# Reading an antibody interface with an anti-anti-sigma factor

The target is an anti-anti-sigma factor from the Terrabacteria group, or possibly one domain of it: MNLNELDHTPIDSIDPSTQLGPIVETHGFAAWRIAPSTVLIQVEVDLDKLSAPALRELLNSYAAEWSRVILDLSNSLFVGAVCLELFAELNSRSRANDFQWAAIGSHPLRRLLRAARAEEEFPVTNSVEGAMRALDEAEKSLEAS

The starting binder is an antibody Fv: VH: QVQLQESGPGLVKPSETLSLTCTVSGFSVSSHGLHWVRQAPGKGLEWLGVIDYLGKTNYNTPFTSRLTISVDTSKNQFSLKLSSVTAADTAVYYCARRIFNYFHHWGQGTLVTVSS VL: EIVLTQSPDFQSVTPKEKVTITCRASQSVGFQLHWYQQKPDQSPKLLIKHATMLESGIPSRFSGSGSGTDFTLTINSLEAEDAATYYCQQYNNGRATFGQGTKLEIK

Backbone model:
């Protein structure tokens, strides 16, 4: 598994027992299996009306097979308002218990959320570790609720 | 706390329609995929079908012509109707709540016997 | 349709022994295979989710392994209370299937 090939995460932090590795690379998105039920999608392009349809397609294909999705937006320089529509769509699908999601944020994303007064509406975290913890806690809460 | 409870007649005559209701509490039927599973005496678990939060249904192939799953949001219930029953439909019927792709919450099951 | 085939169908076992139950899927399900325990006159109970993850409250003598098409449930040091029928399950493309079950009896 080579998250380091994207200059983002050291390869030695990846647990070899989970059969990690790249799944797909396409037009500014890279998807990685980082745990048995979890895919991480690195967004390496600006997230706007031009790029959002490809991301939706990746998410649709993964929701059929994966329970947990992390959107890594930490390297995105621009995050357009279409991101709010996408996040709302992800929340709607998460309410169906088909999958859960969390994002790794960036300064542009946090600025967008603040301007939209939506900072508490979406599961945005600061790291892969934080995203994994958020997903684990949400799943436990669903089972206990 | 989440609870699911099956109710309905325990005895149904051959050729008639088996009708069951699952009453849920601790969550809204409109927010989760809701399934029916049955188990004939001494046999394994058999998935019957699902209704999702958008009202979309998928039925196990042998049941597509006889099975209807529906929801009543005002009563927080979802229902099973299985038409043209035979003795082969005698089973314990469970309702279940799916989280992602596994079934964490189950009703206690209700036995339905198909007999004259 | 994805068919799940368990082995064995039945096993008579002595307490404290290690027990292994297998589940084979007719096509790959990745890690989306789950294990249940069902005791007589009870609803099924989730033991293992996502092939390898022990559900909260399940004793650590239970473990799961495998991915793709071949999966194993292991009970290390069987207890008398583990006498039950065990099922594997998958859910793909809006449809679920169960294995035929493996019944464990205690000698």
């Amino acid at each position: 598994m080579n998250l380091n090939e994207l200059d983002h995460t050291p390869i030695d932090s990846i647990d070899p027992s989970t059969q990690l590795g790249p799944i797909v690379e396409t037009h500014g998105f890279a998807a990685w299996r980082i745990a048995p039920s979890t895919v991480l999608i690195q967004v390496e392009v600006d997230l706007d009306k031009l790029s959002a349809p490809a991301l939706r397609e990746l998410l649709n294909s993964y929701a059929a097979e994966w329970s947990r999705v992390i959107l890594d937006l930490s390297n995105s320089l621009f995050v357009g308002a279409v991101c709010l529509e996408l996040f709302a769509e992800l929340n709607s699908r998460s309410r169906a218990n088909d999958f859960q999601w969390a994002a790794i944020g960036s300064h542009p994303l946090r600025r967008l959320l603040r301007a939209a007064r939506a900072e508490e509406e979406f599961p945005v975290t600061n790291s892969v570790e934080g995203a994994m913890r958020a997903l684990d806690e949400a799943e436990k809460s669903l089972e206990a609720s | 706390q989440v609870q699911l409870q099956e109710s309905g007649p325990g005895l149904v005559k051959p050729s008639e329609t088996l009708s069951l209701t699952c009453t849920v509490s601790g969550f809204s039927v409109s927010s989760h995929g809701l399934h029916w599973v049955r188990q004939a005496p001494g046999k394994g678990l058999e998935w019957l079908g699902v209704i999702d939060y958008l009202g979309k249904t998928n039925y196990n192939t042998p049941f597509t012509s006889r099975l209807t799953i529906s929801v009543d949001t005002s009563k927080n219930q979802f229902s099973l109707k299985l038409s043209s029953v035979t003795a082969a439909d005698t089973a314990v019927y469970y309702c279940a709540r799916r989280i992602f792709n596994y079934f964490h919450h189950w009703g206690q099951g209700t036995l339905v016997t198909v007999s004259s | 349709e994805i068919v799940l085939t368990q082995s064995p169908d039945f096993q008579s076992v002595t307490p404290k022994e290690k027990v292994t139950i297998t589940c084979r899927a007719s096509q790959s399900v990745g890690f989306q295979l789950h294990w249940y325990q069902q005791k007589p006159d009870q609803s099924p109970k989730l033991l293992i989710k996502h092939a390898t993850m022990l559900e909260s409250g399940i004793p650590s003598r239970f473990s799961g392994s495998g991915s793709g098409t071949d999966f194993t449930l292991t009970i290390n040091s069987l207890e008398a209370e583990d006498a039950a029928t065990y099922y594997c399950q998958q859910y793909n493309n809006g449809r679920a299937t169960f294995g035929q079950g493996t019944k464990l009896e205690i000698k």

Numbering runs sequentially along each chain and follows no antibody scheme. Binder residues always carry VH or VL, and residues without a chain label belong to the target. All structures and outcomes here are computed predictions that have not been tested by experiment.

The site combines several target loops with the end of the C-terminal helix. In the heavy chain's third hypervariable loop, CDR-H3, VH F100 lies against S67, N97, F99, Q100 and E139, while its neighbours reach D98, L142 and E143. The other heavy-chain loops meet A96 and N97, and the light chain covers P36, S37 and E65. Each variant is built on, and compared with, the best design so far, called the working design.

## 1. VH Y102->R

VH Y102->R is predicted to make the binder far inferior to the working design. In CDR-H3, VH Y102 hydrogen-bonds to E139 and E143 on the C-terminal helix. Arginine might seem a natural partner for these glutamates, yet the variant cannot be placed reliably on the target. VL K49 already forms salt bridges with both, so a neutral donor on a rigid ring may suit this spot better than another flexible cation. The tyrosine stays.

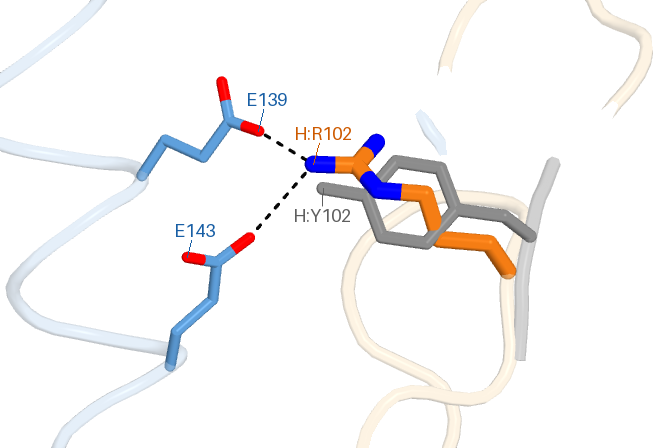
VH Y102->R beside E139 and E143, with the old side chain in gray, the new one in orange and target residues in blue. In every panel, a dashed line is a polar contact in that particular model; only those that persist from model to model count as bonds in the text.

## 2. VH Y102->W

With VH Y102->W, predicted binding worsens sharply. Tryptophan preserves aromatic character, but it is bulkier and lacks the hydroxyl that tyrosine offers E139 and E143. No dependable arrangement of the complex emerges. Together with the arginine result, this suggests that the shape and reach of the donor matter. The working design is unchanged.

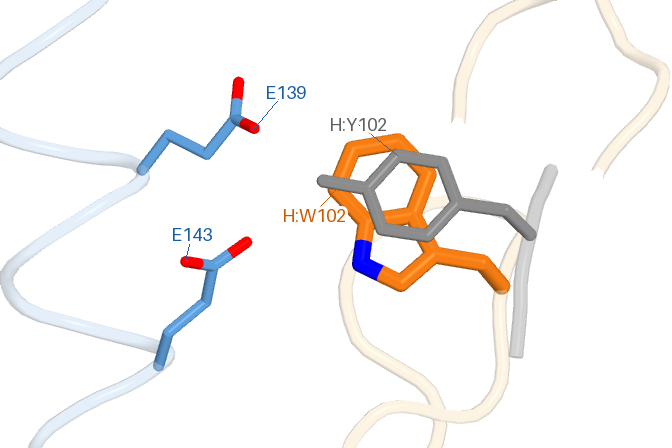
VH Y102->W with target residues E139 and E143.

## 3. VH G33->F + VH F100->H + VH H104->K

If the binder takes VH G33->F + VH F100->H + VH H104->K, the complex is expected to form much less readily. VH G33 in CDR-H1 only grazes A96, VH F100 sits at the centre of the site, and VH H104 rests on E143. The new contacts are too uncertain to read. A ring in place of glycine could crowd the loops, and the more polar histidine could weaken the central packing, but the effects cannot be separated. None of the replacements is kept.

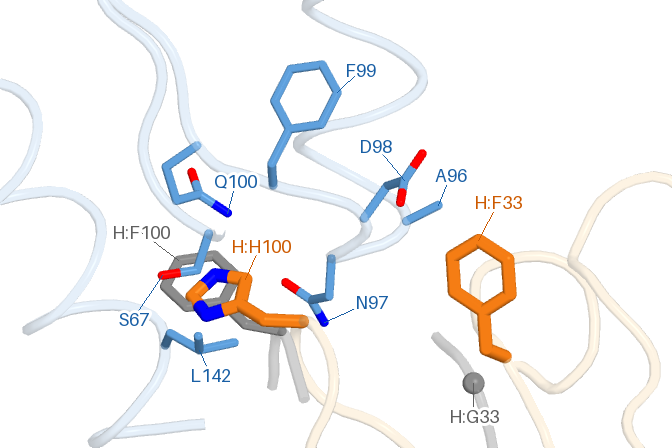
VH F100->H and VH G33->F among S67, A96, N97, D98, F99, Q100 and L142.

## 4. VH S31->N + VH F100->D

For VH S31->N + VH F100->D, modelled binding deteriorates greatly. VH S31 in CDR-H1 has only marginal contact with R95 and A96, whereas VH F100 packs broadly and makes a backbone-to-backbone hydrogen bond with N97. The variant has no trustworthy placement. Aspartate is the likelier culprit, since it would bury a negative charge near D98 and E139, although this pair does not isolate it. Both replacements are dropped.

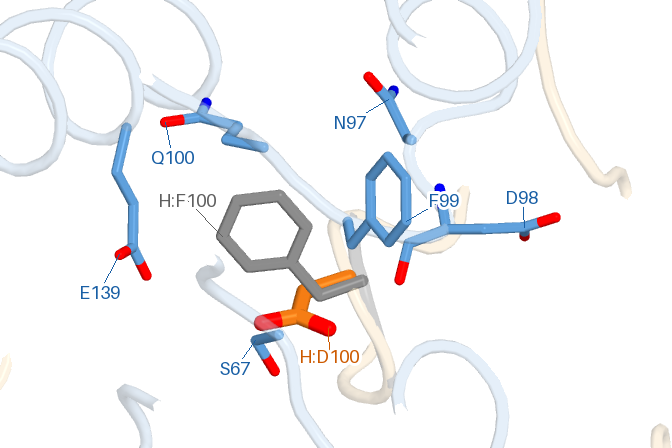
VH F100->D, laid onto the earlier design's pose, with S67, N97, D98, F99, Q100 and E139.

## 5. VH Y53->F + VH R97->Q + VL T52->S

Under VH Y53->F + VH R97->Q + VL T52->S, interaction with the target is predicted to be strongly disfavoured. Beforehand, VH Y53 in CDR-H2 leans on A96, VH R97 in CDR-H3 hydrogen-bonds to the L142 backbone, and VL T52 in CDR-L2 just brushes P36. Afterwards, the binder's position is unresolved. Losing the arginine is a plausible cause, because a long, positive side chain suits the exposed carbonyls at a helix end, but the other replacements may contribute. The starting sequence remains the working design.

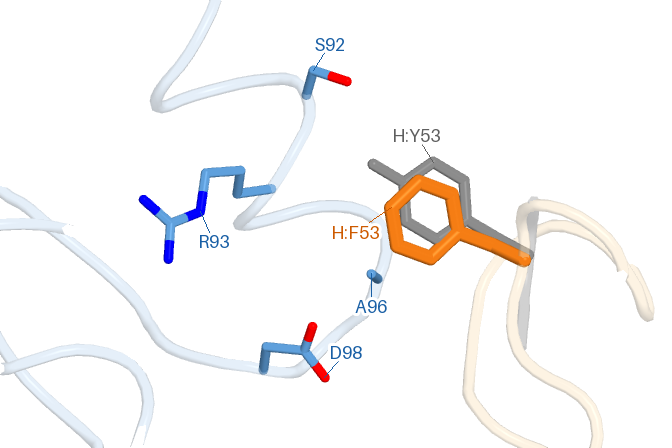
VH Y53->F, superimposed on the earlier design's pose, near S92, R93, A96 and D98.

## 6. VH S31->D

VH S31->D is expected to make the binder superior to the working design. The serine hardly engages R95 or A96, while the aspartate forms a salt bridge with R95. Because this replacement comes alone, the gain belongs to it, probably through that new charge pair at the edge of the site. This variant becomes the working design.

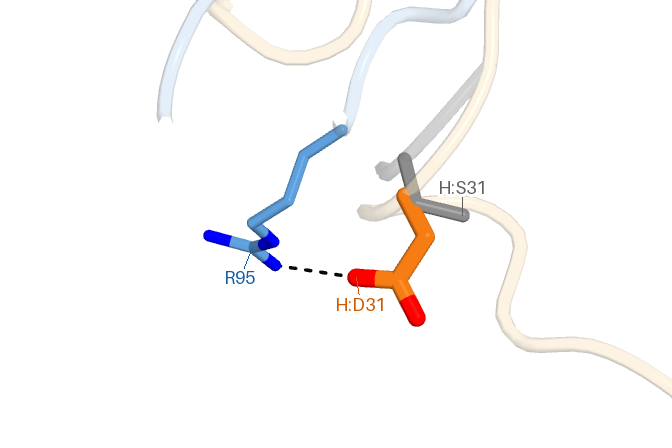
VH S31->D with target residue R95.

## 7. VH D31->S + VH H32->S + VH F100->L

With VH D31->S + VH H32->S + VH F100->L, predicted binding improves. The restored VH S31 gives up the R95 salt bridge and makes a backbone hydrogen bond to N97. VH S32 hydrogen-bonds to N97, as the histidine did.

VH L100 retains the backbone bond to N97 and the packing against S67, F99 and Q100. It adds R68 and D98, while contact with E139 lapses in this model. A branched aliphatic side chain may fit here better than a flat ring, though the smaller VH S32 could also help CDR-H1 settle. The credit goes to the set, and all three replacements are carried forward.

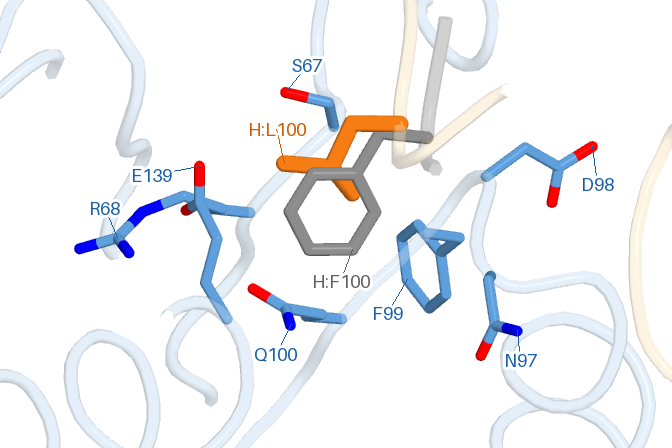
VH F100->L among S67, R68, N97, D98, F99, Q100 and E139.

## 8. VH I99->L + VL G30->N

For VH I99->L + VL G30->N, computed binding deteriorates. VH L99 lies against L142 and E143, just as the isoleucine does. In CDR-L1, VL G30 only skims S17 and T18, whereas VL N30 hydrogen-bonds to E65 and touches W66. Elsewhere, VL H50 gains hydrogen bonds to S37 and E139, and VL K49 gains packing against E139.

Against this, VH L100 loses R68 and D98, and VL F31 loses T18. One reading is that new polar contacts do not repay looser packing at the centre. Neither replacement is retained.

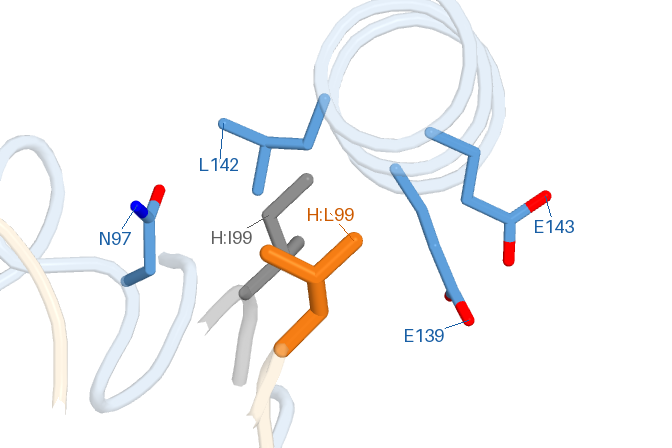
VH I99->L beside N97, E139, L142 and E143.

## 9. VH R98->T + VL G30->A

If the binder takes VH R98->T + VL G30->A, the complex is predicted to form more readily. The salt bridge from VH R98 to the target's D98 disappears, and the threonine makes no lasting contact. Meanwhile, VL A30 packs against E65, and VL Q32 gains hydrogen bonds to S37, S67 and the E65 backbone. VL F31 and VL S67 let go of T18.

The light chain may be seating better, or removing the long arginine may ease the fit of CDR-H3. Neither is tested alone, and both replacements enter the working design.

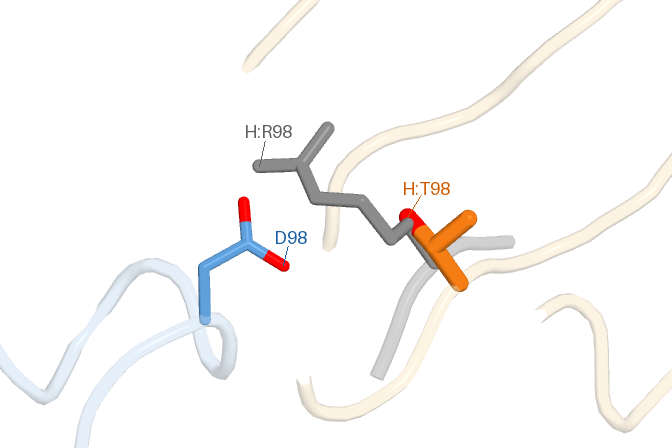
VH R98->T with target residue D98.

## 10. VH I99->T + VH H105->D + VL Y91->W

Under VH I99->T + VH H105->D + VL Y91->W, the modelled interaction is heavily disfavoured. VH I99 normally packs against L142 and E143, and VH H105 touches E143 and hydrogen-bonds to its backbone. VL Y91 in CDR-L3 has no consistent target contact.

With no credible complex to inspect, the explanation rests on chemistry. Threonine offers less nonpolar surface, aspartate could repel E143, and tryptophan could disturb neighbouring loops. The set is discarded.

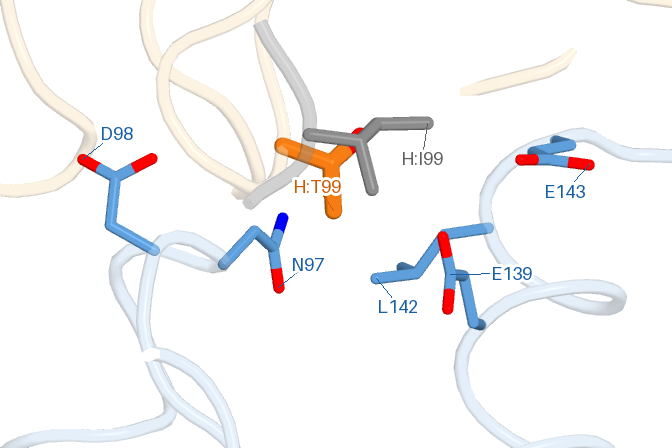
VH I99->T, laid onto the earlier design's pose, with N97, D98, E139, L142 and E143.

## 11. VH T98->R + VH I99->L + VH L100->N

VH T98->R + VH I99->L + VH L100->N is predicted to leave the binder far inferior to the working design. There, VH T98 has no stable target partner, VH I99 meets L142 and E143, and VH L100 nestles against S67, R68, D98, F99, Q100 and, once again, E139. The variant finds no convincing position. Asparagine is close to leucine in size, but its amide is costly to bury without matching partners, which may explain part of the loss. The working design stands.

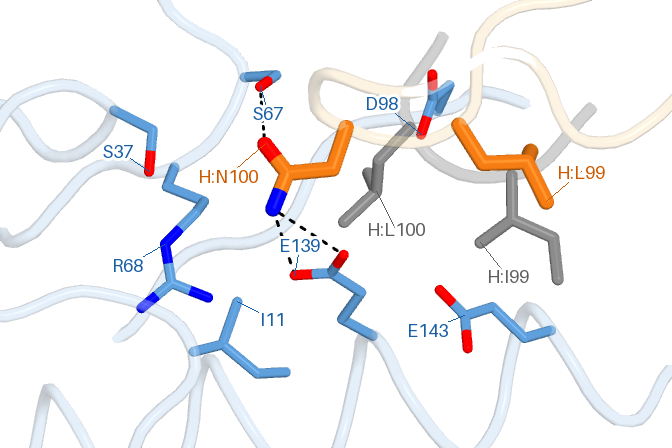
VH L100->N and VH I99->L with I11, S37, S67, R68, D98, E139 and E143.

## 12. VH S31->D + VL A30->N

With VH S31->D + VL A30->N, predicted binding worsens greatly. VH D31 keeps the backbone hydrogen bond to N97 but shows none of the R95 pairing seen in variant 6. VL N30 scarcely reaches E65, VL H50 loses its hydrogen bond to S37, and VL M53 comes off P36.

The lost contacts point toward the light chain, and VL N30 also features in the setback of variant 8, though it is never isolated. The aspartate's earlier benefit may depend on its surroundings. Both replacements are left behind.

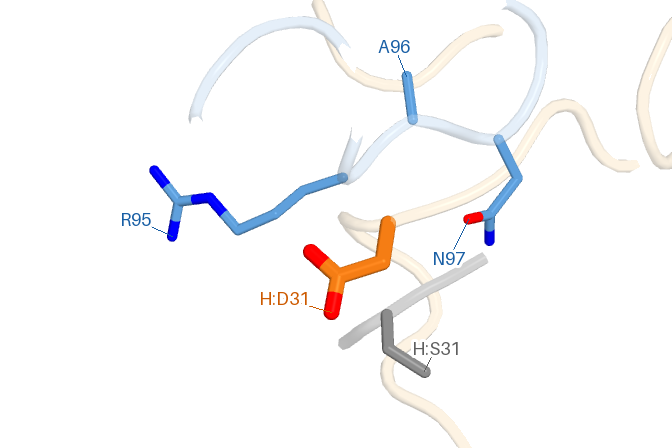
VH S31->D near R95, A96 and N97.

## 13. VH I99->L + VH L100->N

If the binder takes VH I99->L + VH L100->N, the complex is expected to form far less readily. These replacements alter the packing against L142 and E143 and around F99, and again no reliable placement results. VH T98 is untouched this time, so the collapse in variant 11 does not require the restored arginine. The pair is not adopted.

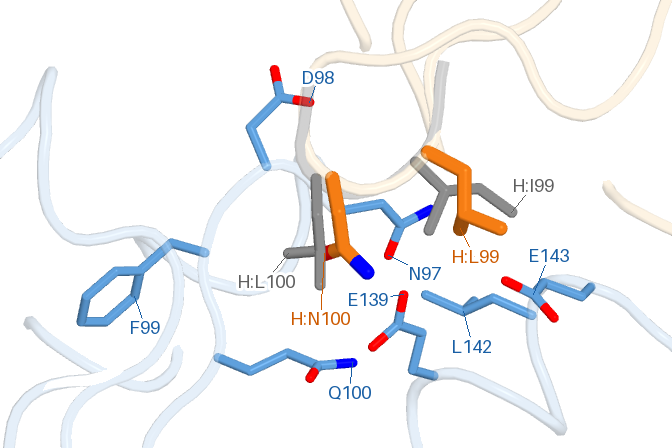
VH L100->N and VH I99->L, superimposed on the earlier design's pose, with N97, D98, F99, Q100, E139, L142 and E143.

## 14. VH L100->N + VL A30->G

For VH L100->N + VL A30->G, computed binding deteriorates severely. Glycine removes the methyl group that meets E65, asparagine replaces the central leucine, and the binding geometry becomes uncertain. Earlier working designs tolerate VL G30, while every variant with VH N100 fares very poorly, so suspicion falls mainly on the asparagine. Neither replacement is kept.

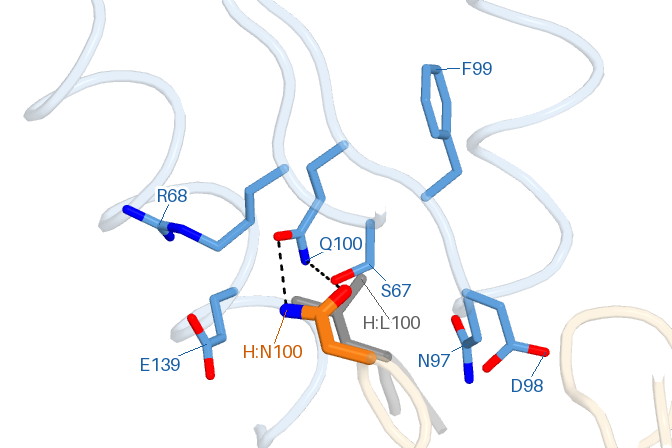
VH L100->N among S67, R68, N97, D98, F99, Q100 and E139.

## The resulting design

The best design overall is variant 9: VH: QVQLQESGPGLVKPSETLSLTCTVSGFSVSSSGLHWVRQAPGKGLEWLGVIDYLGKTNYNTPFTSRLTISVDTSKNQFSLKLSSVTAADTAVYYCARTILNYFHHWGQGTLVTVSS VL: EIVLTQSPDFQSVTPKEKVTITCRASQSVAFQLHWYQQKPDQSPKLLIKHATMLESGIPSRFSGSGSGTDFTLTINSLEAEDAATYYCQQYNNGRATFGQGTKLEIK

It differs from the start by VH H32->S + VH R98->T + VH F100->L + VL G30->A. Its predicted binding is far better, and its interface is modelled with confidence.

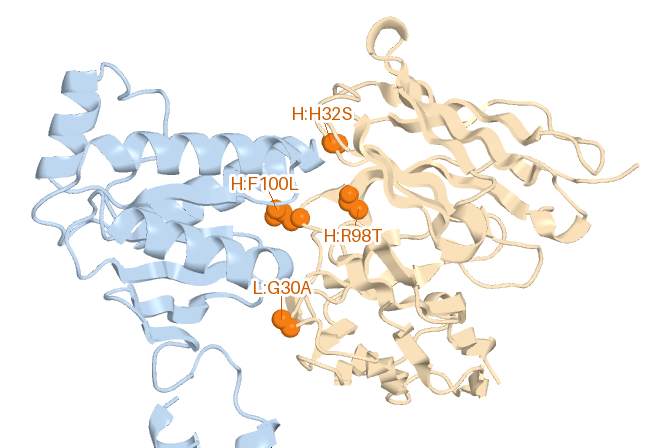
The final complex, with the target in pale blue, the binder in pale orange and side chains that differ from the start as orange spheres.

## What this target wants

The predictions favour a nonpolar centre in CDR-H3, with VH I99 against L142 and E143, and VH L100 packed around F99 while its backbone bonds to N97. At the acidic helix end, they favour keeping VH Y102 as a hydrogen-bond donor, alongside VL K49, VH R97, VH H104 and VH H105.

Around that centre, the favoured combination uses small side chains: VH S31 and VH S32 at N97, VL A30 at E65, and VH T98 within CDR-H3. These were selected in groups, so their individual worth is uncertain, but salt bridges to R95 and D98 appear dispensable.

The predictions argue against polar or charged replacements for VH L100, arginine or tryptophan for VH Y102 and, more tentatively, asparagine for VL A30 or leucine or threonine for VH I99.